Side-chain changes in a minibinder against an Xre/MbcA/ParS-like antitoxin protein

The surface we are looking at is made of helices and their adjoining loops, with a hydrophobic patch, exposed backbone groups and several charged side chains. It belongs to the antitoxin Xre/MbcA/ParS-like toxin-binding domain-containing protein from Micrococcales, and an 86-residue minibinder covers it. Nothing here is measured: structures and binding effects alike are computational predictions.

The target sequence: MRTDVVAAHADATRLDIHELVRILNENVGSTVVQAMTGTKDRGQPAKWARPDGPEPRHNTVNQLRLGYRVWHLLEQAEGPDVALAWLVGANPRLGERTPVSAVRDLDSADVIGAVLAFIDGSPAA

The starting binder: MLTREEKLKILEKEIAKQAKKFQGEGLIKLLKSYFDDKEYEKLKKNMKKNGFDLDKVGEPPKGEEEKNEYYQKFARLLLSFAINRR

Modelled complex:
């Protein structure tokens, strides 16, 4: 994979939202994507992933882009299996919430701070 | 600075803590969302070989310390399987 293509996909604010959701579904699973957005429709992440699918609402777009950024940072630094494992554990930097839950709540500063601290190998204070 | 091994130990603790919060059925549902049917069955067989029966996840030990060890074993086996499946 070319570095410039990877960098373009890393920019969650510029990636097409349908493609972003497709990548997320493939890498963290539609149940996790559903949890990141809080939607009650189990089929909604698959619908969003289609190029001709419905547009997510503004708040949901924010959740999806934050979740993608967090996942992508982790996957690049630690690999896909560690990234998924980190997303679903009770995280002490997030008050024992999962990172998925923090994404759903749009706690961007907290969840980005937590993922960067993990990648950098910073012990919890 | 934490090493990769130290990071994996942290993830074990975090996953164990979360698994203890789930009801047994919720935990199975979560696993099936991450693993397709083929990989889930491989995970289940691997865990059973190591003394953890996913069919009995709704019946954890009653003692608090034994329950914690139960979920720590779950988390260790899950993380080890996920990393070595490639």
């Amino acid at each position: 994979m070319r570095t410039d293509v990877v960098a373009a996909h890393a920019d969650a604010t510029r990636l097409d939202i349908h493609e972003l959701v497709r990548i997320l579904n493939e890498n963290v699973g539609s149940t996790v994507v559903q949890a990141m957005t809080g939607t009650k429709d189990r089929g909604q992440p698959a619908k969003w992933a289609r190029p001709d699918g419905p547009e997510p609402r503004h708040n949901t777009v924010n959740q999806l882009r934050l979740g993608y950024r967090v996942w992508h940072l982790l996957e690049q630094a630690e690999g896909p299996d560690v990234a998924l494992a980190w997303l679903v554990g009770a995280n002490p930097r997030l008050g024992e919430r999962t990172p998925v839950s923090a994404v759903r709540d749009l706690d961007s500063a907290d969840v980005i701070g937590a993922v960067l601290a993990f990648i950098d190998g910073s012990p919890a204070a | 600075m934490l090493t990769r091994e130290e990071k994996l130990k942290i993830l074990e603790k975090e996953i164990a803590k979360q698994a203890k919060k789930f009801q047994g059925e919720g935990l199975i549902k979560l696993l099936k969302s991450y693993f397709d049917d083929k990989e889930y069955e491989k995970l289940k067989k691997n865990m059973k070989k190591n003394g953890f029966d996913l069919d009995k996840v709704g019946e954890p030990p009653k003692g608090e310390e034994e329950k914690n060890e139960y979920y720590q074993k779950f988390a260790r086996l899950l993380l080890s399987f996920a990393i070595n499946r490639r």

At the outset, the binder's first helix supplies most of the contacts, running past the target's E78, F118, A90 and E96, while its second helix meets the target's V32 and V88. Every mutation is in the binder. Each variant is built on, and compared with, the best design so far, which we will call the template.

1. Taken alone, the R85Q variant may well bind less tightly than the template, by prediction. R85 lies in the binder's C-terminal tail and has no stable contact with the target. With glutamine there, the binder cannot be placed reliably, so the contacts offer no explanation. We keep the starting design.

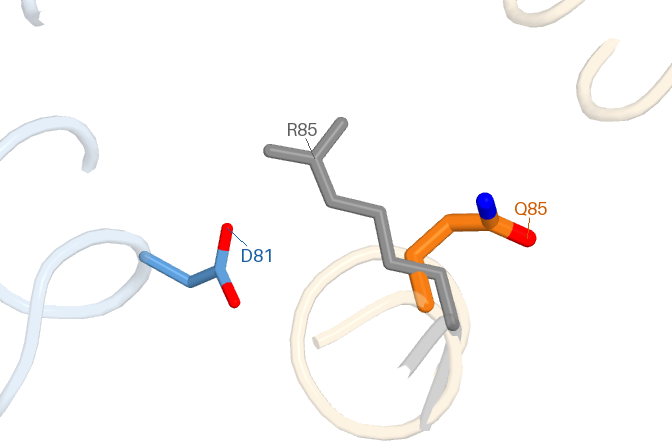
R85Q laid onto the earlier design's pose near target D81, with the old side chain gray, the new one orange and target residues blue. The close-ups each come from a single predicted structure, whose polar contacts are dashed; only those that persist from model to model count as bonds in the text.

2. For Y34I, predicted binding moves upward. In the second helix, tyrosine rests against the target's V32 and V88; isoleucine meets its L84 instead, and the binder shifts position. The smaller, branched side chain may let the two hydrophobic surfaces settle together more comfortably. Y34I enters the template.

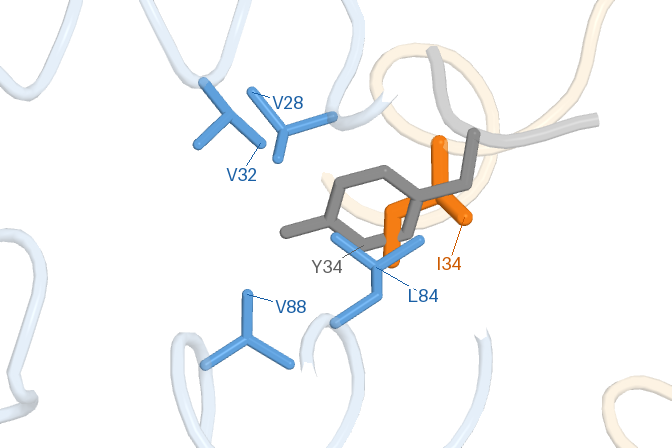
Y34I among target V28, V32, L84 and V88.

3. Computationally, the binder carrying E14N and I83L compares favorably with the template. In the first helix, N14 keeps the contacts with the target's G89 and A90, including a backbone-to-backbone hydrogen bond to A90, but leaves P92. In the fourth helix, L83 grazes the target's V82 as well as D81. Binder S33 also gains hydrogen bonds to the backbone of target S30 and T31. We cannot divide the credit, and both mutations go forward.

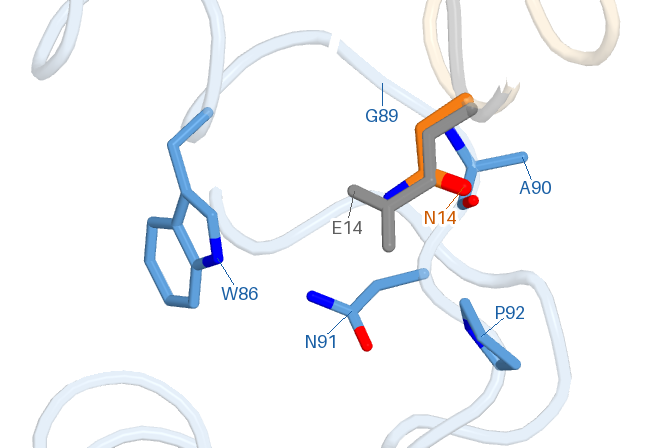
E14N beside target W86, G89, A90, N91 and P92.

4. L30Y seems to enhance predicted affinity greatly. Leucine in the second helix only brushes the target's T31, V32 and V88, whereas tyrosine hydrogen-bonds to the V88 backbone. Binder I34 now reaches target V88 too, and binder R4 switches its salt bridge from target E78 to D81. The gain could come from the ring, its hydroxyl or these wider adjustments. L30Y joins the template.

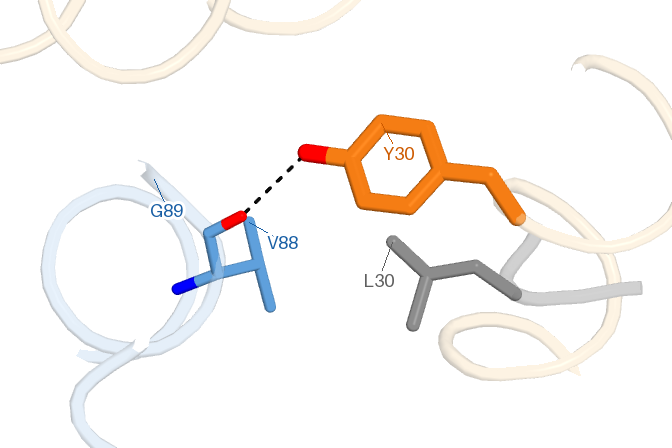
L30Y near target V88 and G89, with the old binder laid onto the new pose.

5. The K17R variant is predicted to bind about as tightly as the template. Lysine in the first helix lies against the target's A90 and forms a salt bridge with its E96. Arginine keeps that bridge and hydrogen-bonds to the A90 backbone, apparently an even exchange between two positive side chains. K17 stays.

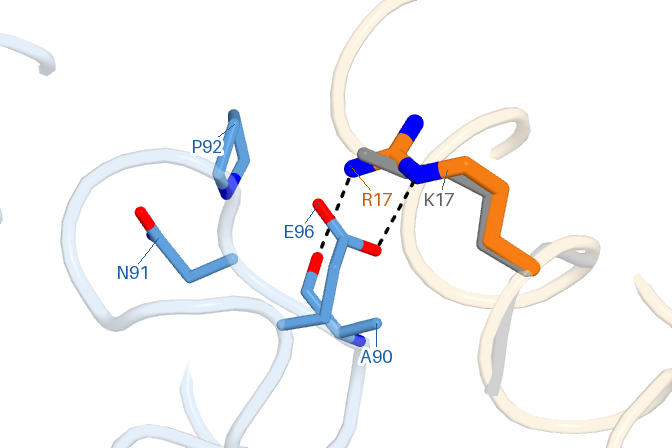
K17R with target A90, N91, P92 and E96.

6. With L2F, predicted binding moves in neither direction. Near the binder's N terminus, leucine touches the target's G121, and phenylalanine extends across S122 and P123 as well. Covering more of this target loop appears to bring little benefit, and we keep L2.

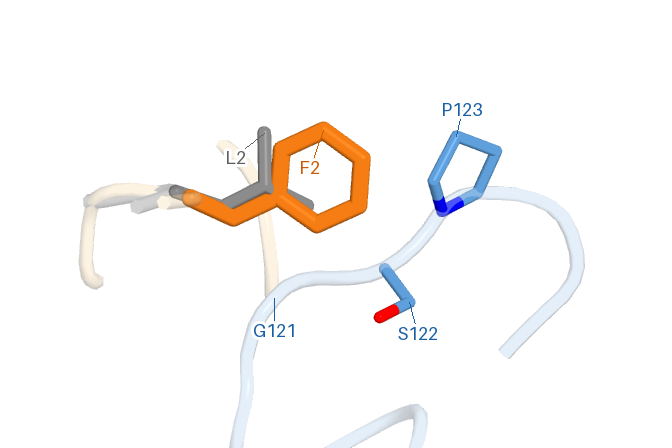
L2F alongside target G121, S122 and P123.

7. In the calculations, the binder carrying K17M binds comparably to the template. Methionine preserves the packing against the target's A90 and E96 but cannot form the salt bridge. Since lysine, arginine and methionine fare alike, the charge here looks dispensable. The template is unchanged.

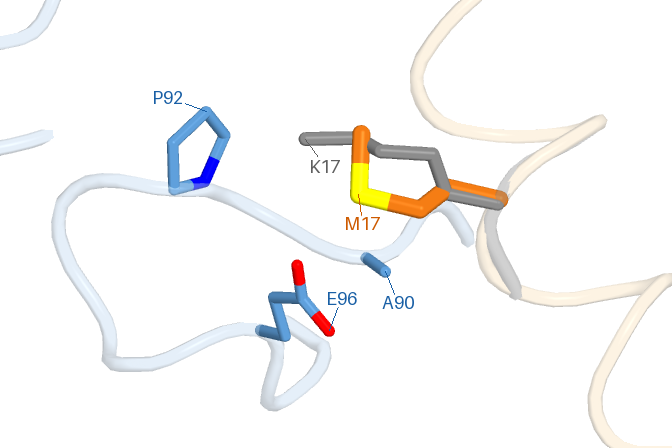
K17M near target A90, P92 and E96.

8. N14Q with Y30L seems to diminish predicted affinity sharply. The longer Q14 adds contact with the target's P92 and a hydrogen bond to its A125 backbone. L30 gives up the bond to target V88 and rests on target T31. Given variant 4, removing the tyrosine is the likelier cause, although N14Q is not tested alone. Neither is kept.

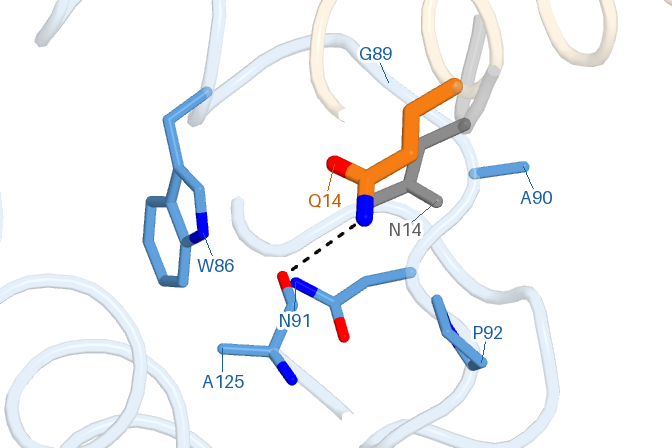
N14Q with target W86, G89, A90, P92 and A125.

9. Taken together, I10F and D37S may well leave modelled binding as tight as the template's. In the first helix, phenylalanine turns glancing contacts into packing against the target's P92, F118 and P123. In the third, serine loses aspartate's salt bridge to target R42. The effects may cancel, or both may be small. We carry neither forward.

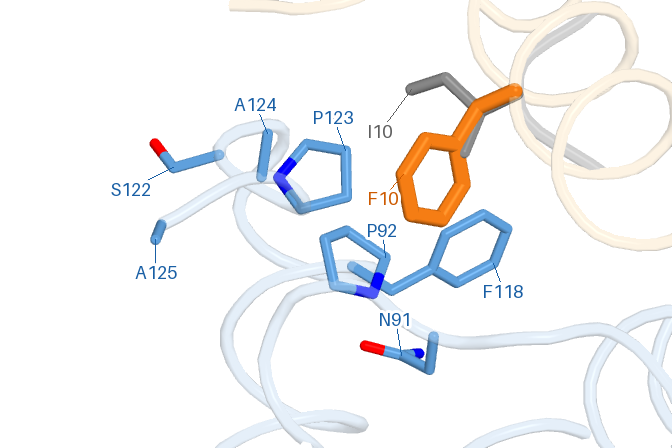
I10F among target P92, F118, P123 and A125.

10. For K7E, predicted binding moves steeply downward. Lysine in the first helix forms a salt bridge with the target's E78, lies against its F118, and hydrogen-bonds to the backbone of F118 and I119. The glutamate variant has no dependable placement. Plausibly, it sets a negative charge against another while removing the donor that those backbone carbonyls need. K7 stays.

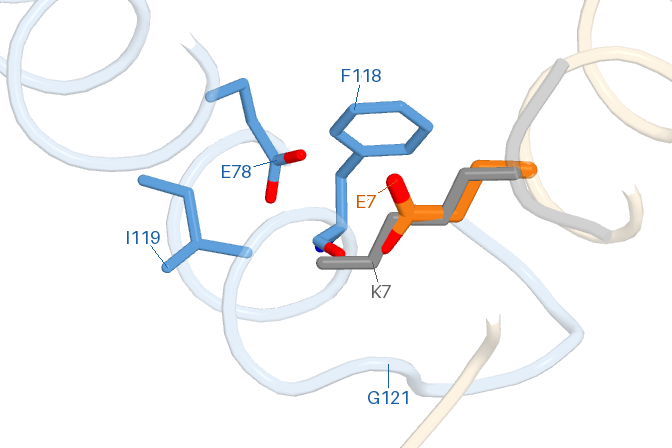
K7E laid onto the earlier design's pose, near target E78, F118, I119 and G121.

11. Computationally, D36S binds on a par with the template. This residue, in the loop after the second helix, hydrogen-bonds to the target's T31 through its own backbone. Serine does the same, which probably explains why the swap matters little. We keep D36.

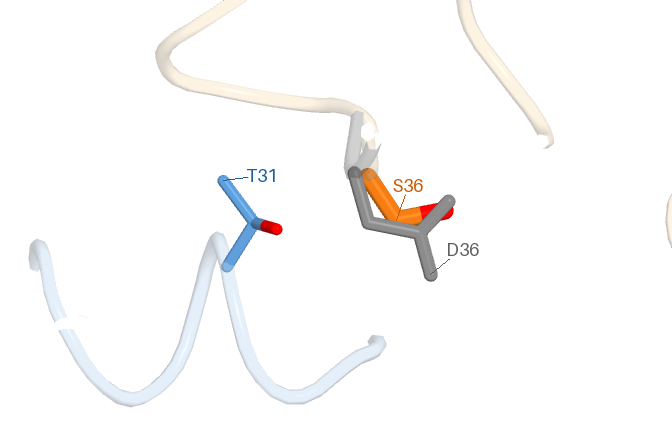
D36S beside target T31.

12. L11M with A82Y appears to weaken predicted binding. In the first helix, methionine meets the same target residues as leucine: V82, A85, W86 and F118. In the fourth, tyrosine lies across the target's L84, A85 and V88, where alanine hardly reaches the surface. However, binder I15 loses target A85, binder I34 loses target L84, and binder R4 loses its salt bridge. The new side chains may displace their neighbors, but we cannot blame either alone. Both are set aside.

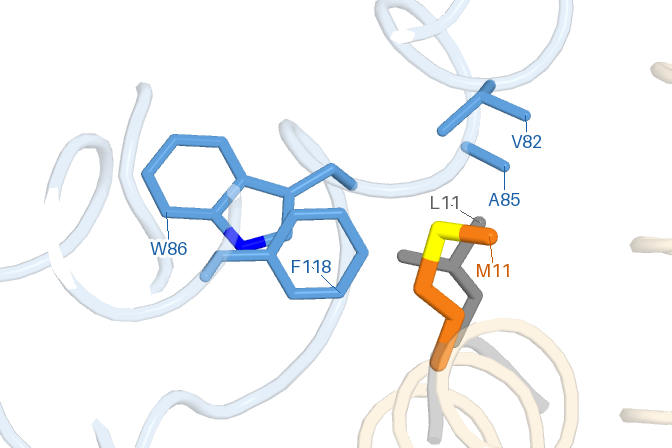
L11M among target V82, A85, W86 and F118.

13. On its own, S33K is expected to bind about as tightly as the template. At this second-helix position, serine and lysine both merely skim the target's T31, V32 and A35, so the added length and charge seem to find no partner. S33 remains.

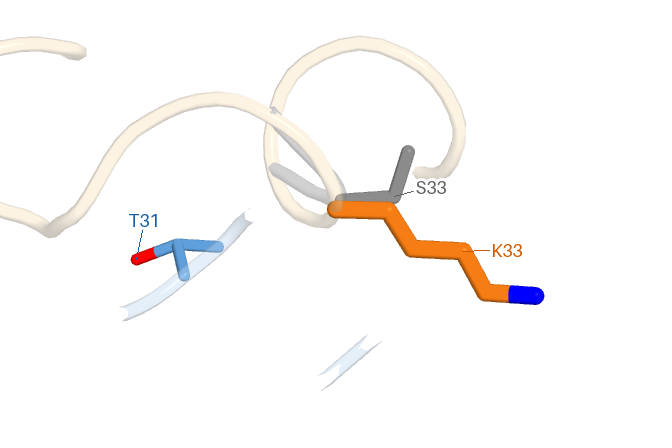
S33K near target T31.

14. For K32I with I34L, the predicted direction is downward. K32 scarcely meets the target, while I32 makes a backbone hydrogen bond to target R42. Further along the second helix, L34 retains target V88 but loses L84. Isoleucine's shape may suit that spot better, consistent with variant 2, though the paired mutation leaves this uncertain. The template stands.

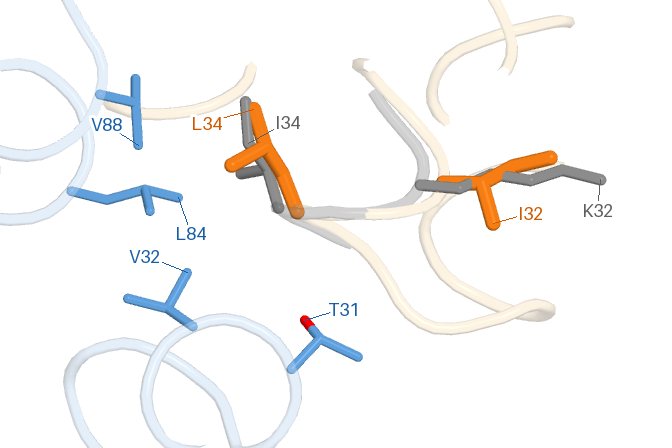
I34L and K32I with target T31, V32, L84 and V88.

15. The binder carrying K21Y is computed to bind much like the template. Lysine, late in the first helix, hydrogen-bonds to the backbone of target E96, which tyrosine only grazes. Binder I10 meanwhile gains contact with target F118. The lost bond seems minor or compensated, and we keep K21.

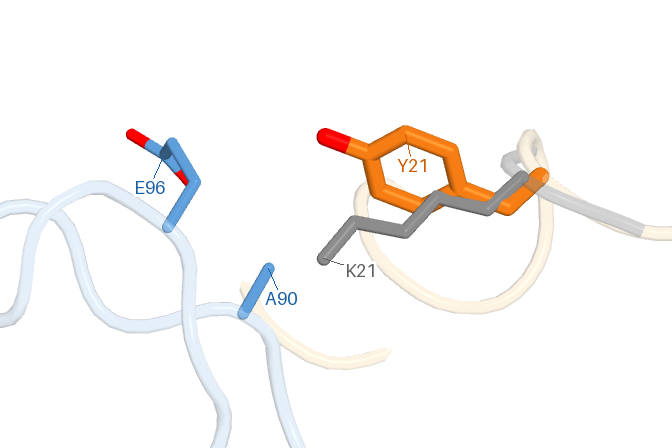
K21Y beside target A90 and E96.

16. R86M seems to leave predicted affinity intact. The binder's terminal arginine hydrogen-bonds to the target's N27 and to its P80 backbone. Methionine loses both bonds but still rests against P80. Polar contacts at a chain end often compete with water and may contribute little here. The mutation is not retained.

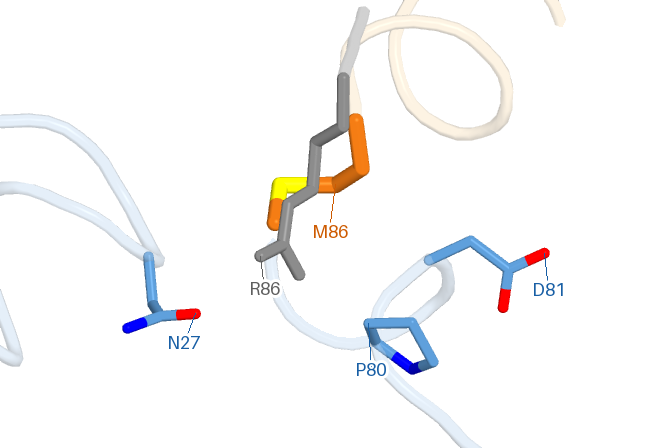
R86M with target N27, P80 and D81.

17. The variant with F22V and A82I may well match the template in predicted binding. Position 22, in a binder loop, makes no lasting target contact either way. I82 sits more fully against the target's L84 and A85 than alanine does, but binder F35 and I15 lose their respective contacts with those residues. This looks like packing redistributed, and we adopt neither mutation.

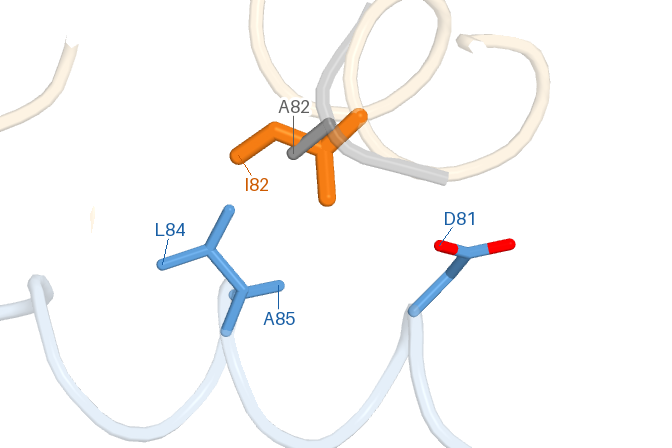
A82I near target D81, L84 and A85.

18. With F35R, predicted binding falls a long way. Phenylalanine, just after the second helix, lies against the target's L84. Arginine instead hydrogen-bonds to the backbone of target V28. Binder I34 and R85 also lose target L84, and binder L83 loses target V82. A charged group seems to disrupt this hydrophobic cluster by more than a hydrogen bond can repay. F35 stays.

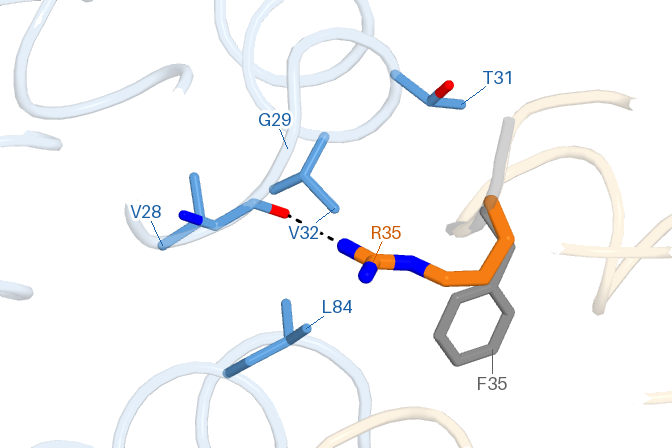
F35R among target V28, G29, T31, V32 and L84.

19. Computationally, the binder carrying Y30F and R85V binds comparably to the template. F30 lacks the hydroxyl that bonds to target V88 and only brushes that residue, while V85 keeps just a trace of arginine's contact with target L84. This suggests that the aromatic ring at position 30 matters more than the hydrogen bond, although R85V could mask a cost. Neither goes forward.

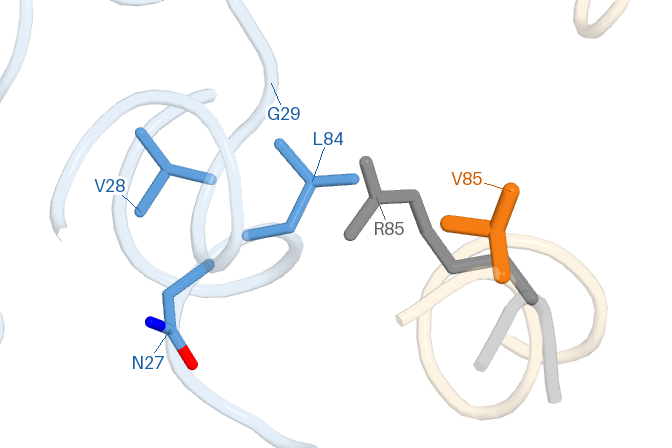
R85V with target N27, V28, G29 and L84.

The best design overall is therefore variant 4, which carries E14N, L30Y, Y34I and I83L. Its interface is modelled with confidence, and its predicted binding is far better than that of the starting design.

Its sequence: MLTREEKLKILEKNIAKQAKKFQGEGLIKYLKSIFDDKEYEKLKKNMKKNGFDLDKVGEPPKGEEEKNEYYQKFARLLLSFALNRR

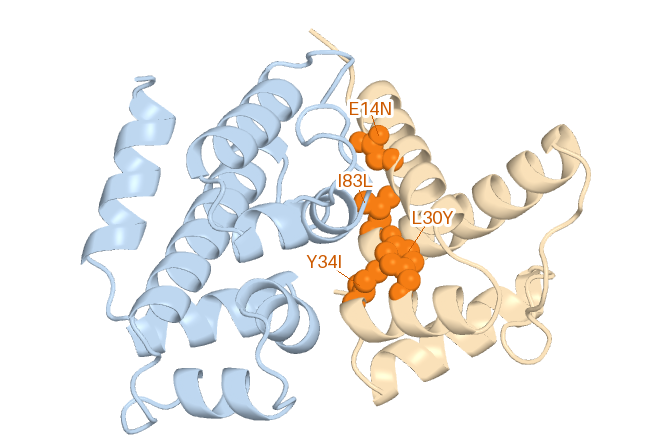
The whole final complex, with the target pale blue, the binder pale orange and the side chains that differ from the start as orange spheres.

So what does this target want from a binder? The predictions favor lysine at binder position 7, where it meets the target's E78 and the backbone of F118 and I119. Around the target's L84 and V88, they favor a largely hydrophobic group of binder residues: an aromatic ring at 30, isoleucine at 34 and phenylalanine at 35. The favored design also has leucine at 11, asparagine at 14 and leucine at 83, though the evidence for those comes only from paired mutations.

The predictions tolerate the substitutions tried at binder positions 2, 17, 21, 33, 36 and 86, and show no gain from variants with more bulk at 10 or 82. They argue against glutamine at 85, at least in the starting design, and most strongly against a negative charge at 7, arginine at 35 and a return to leucine at 30.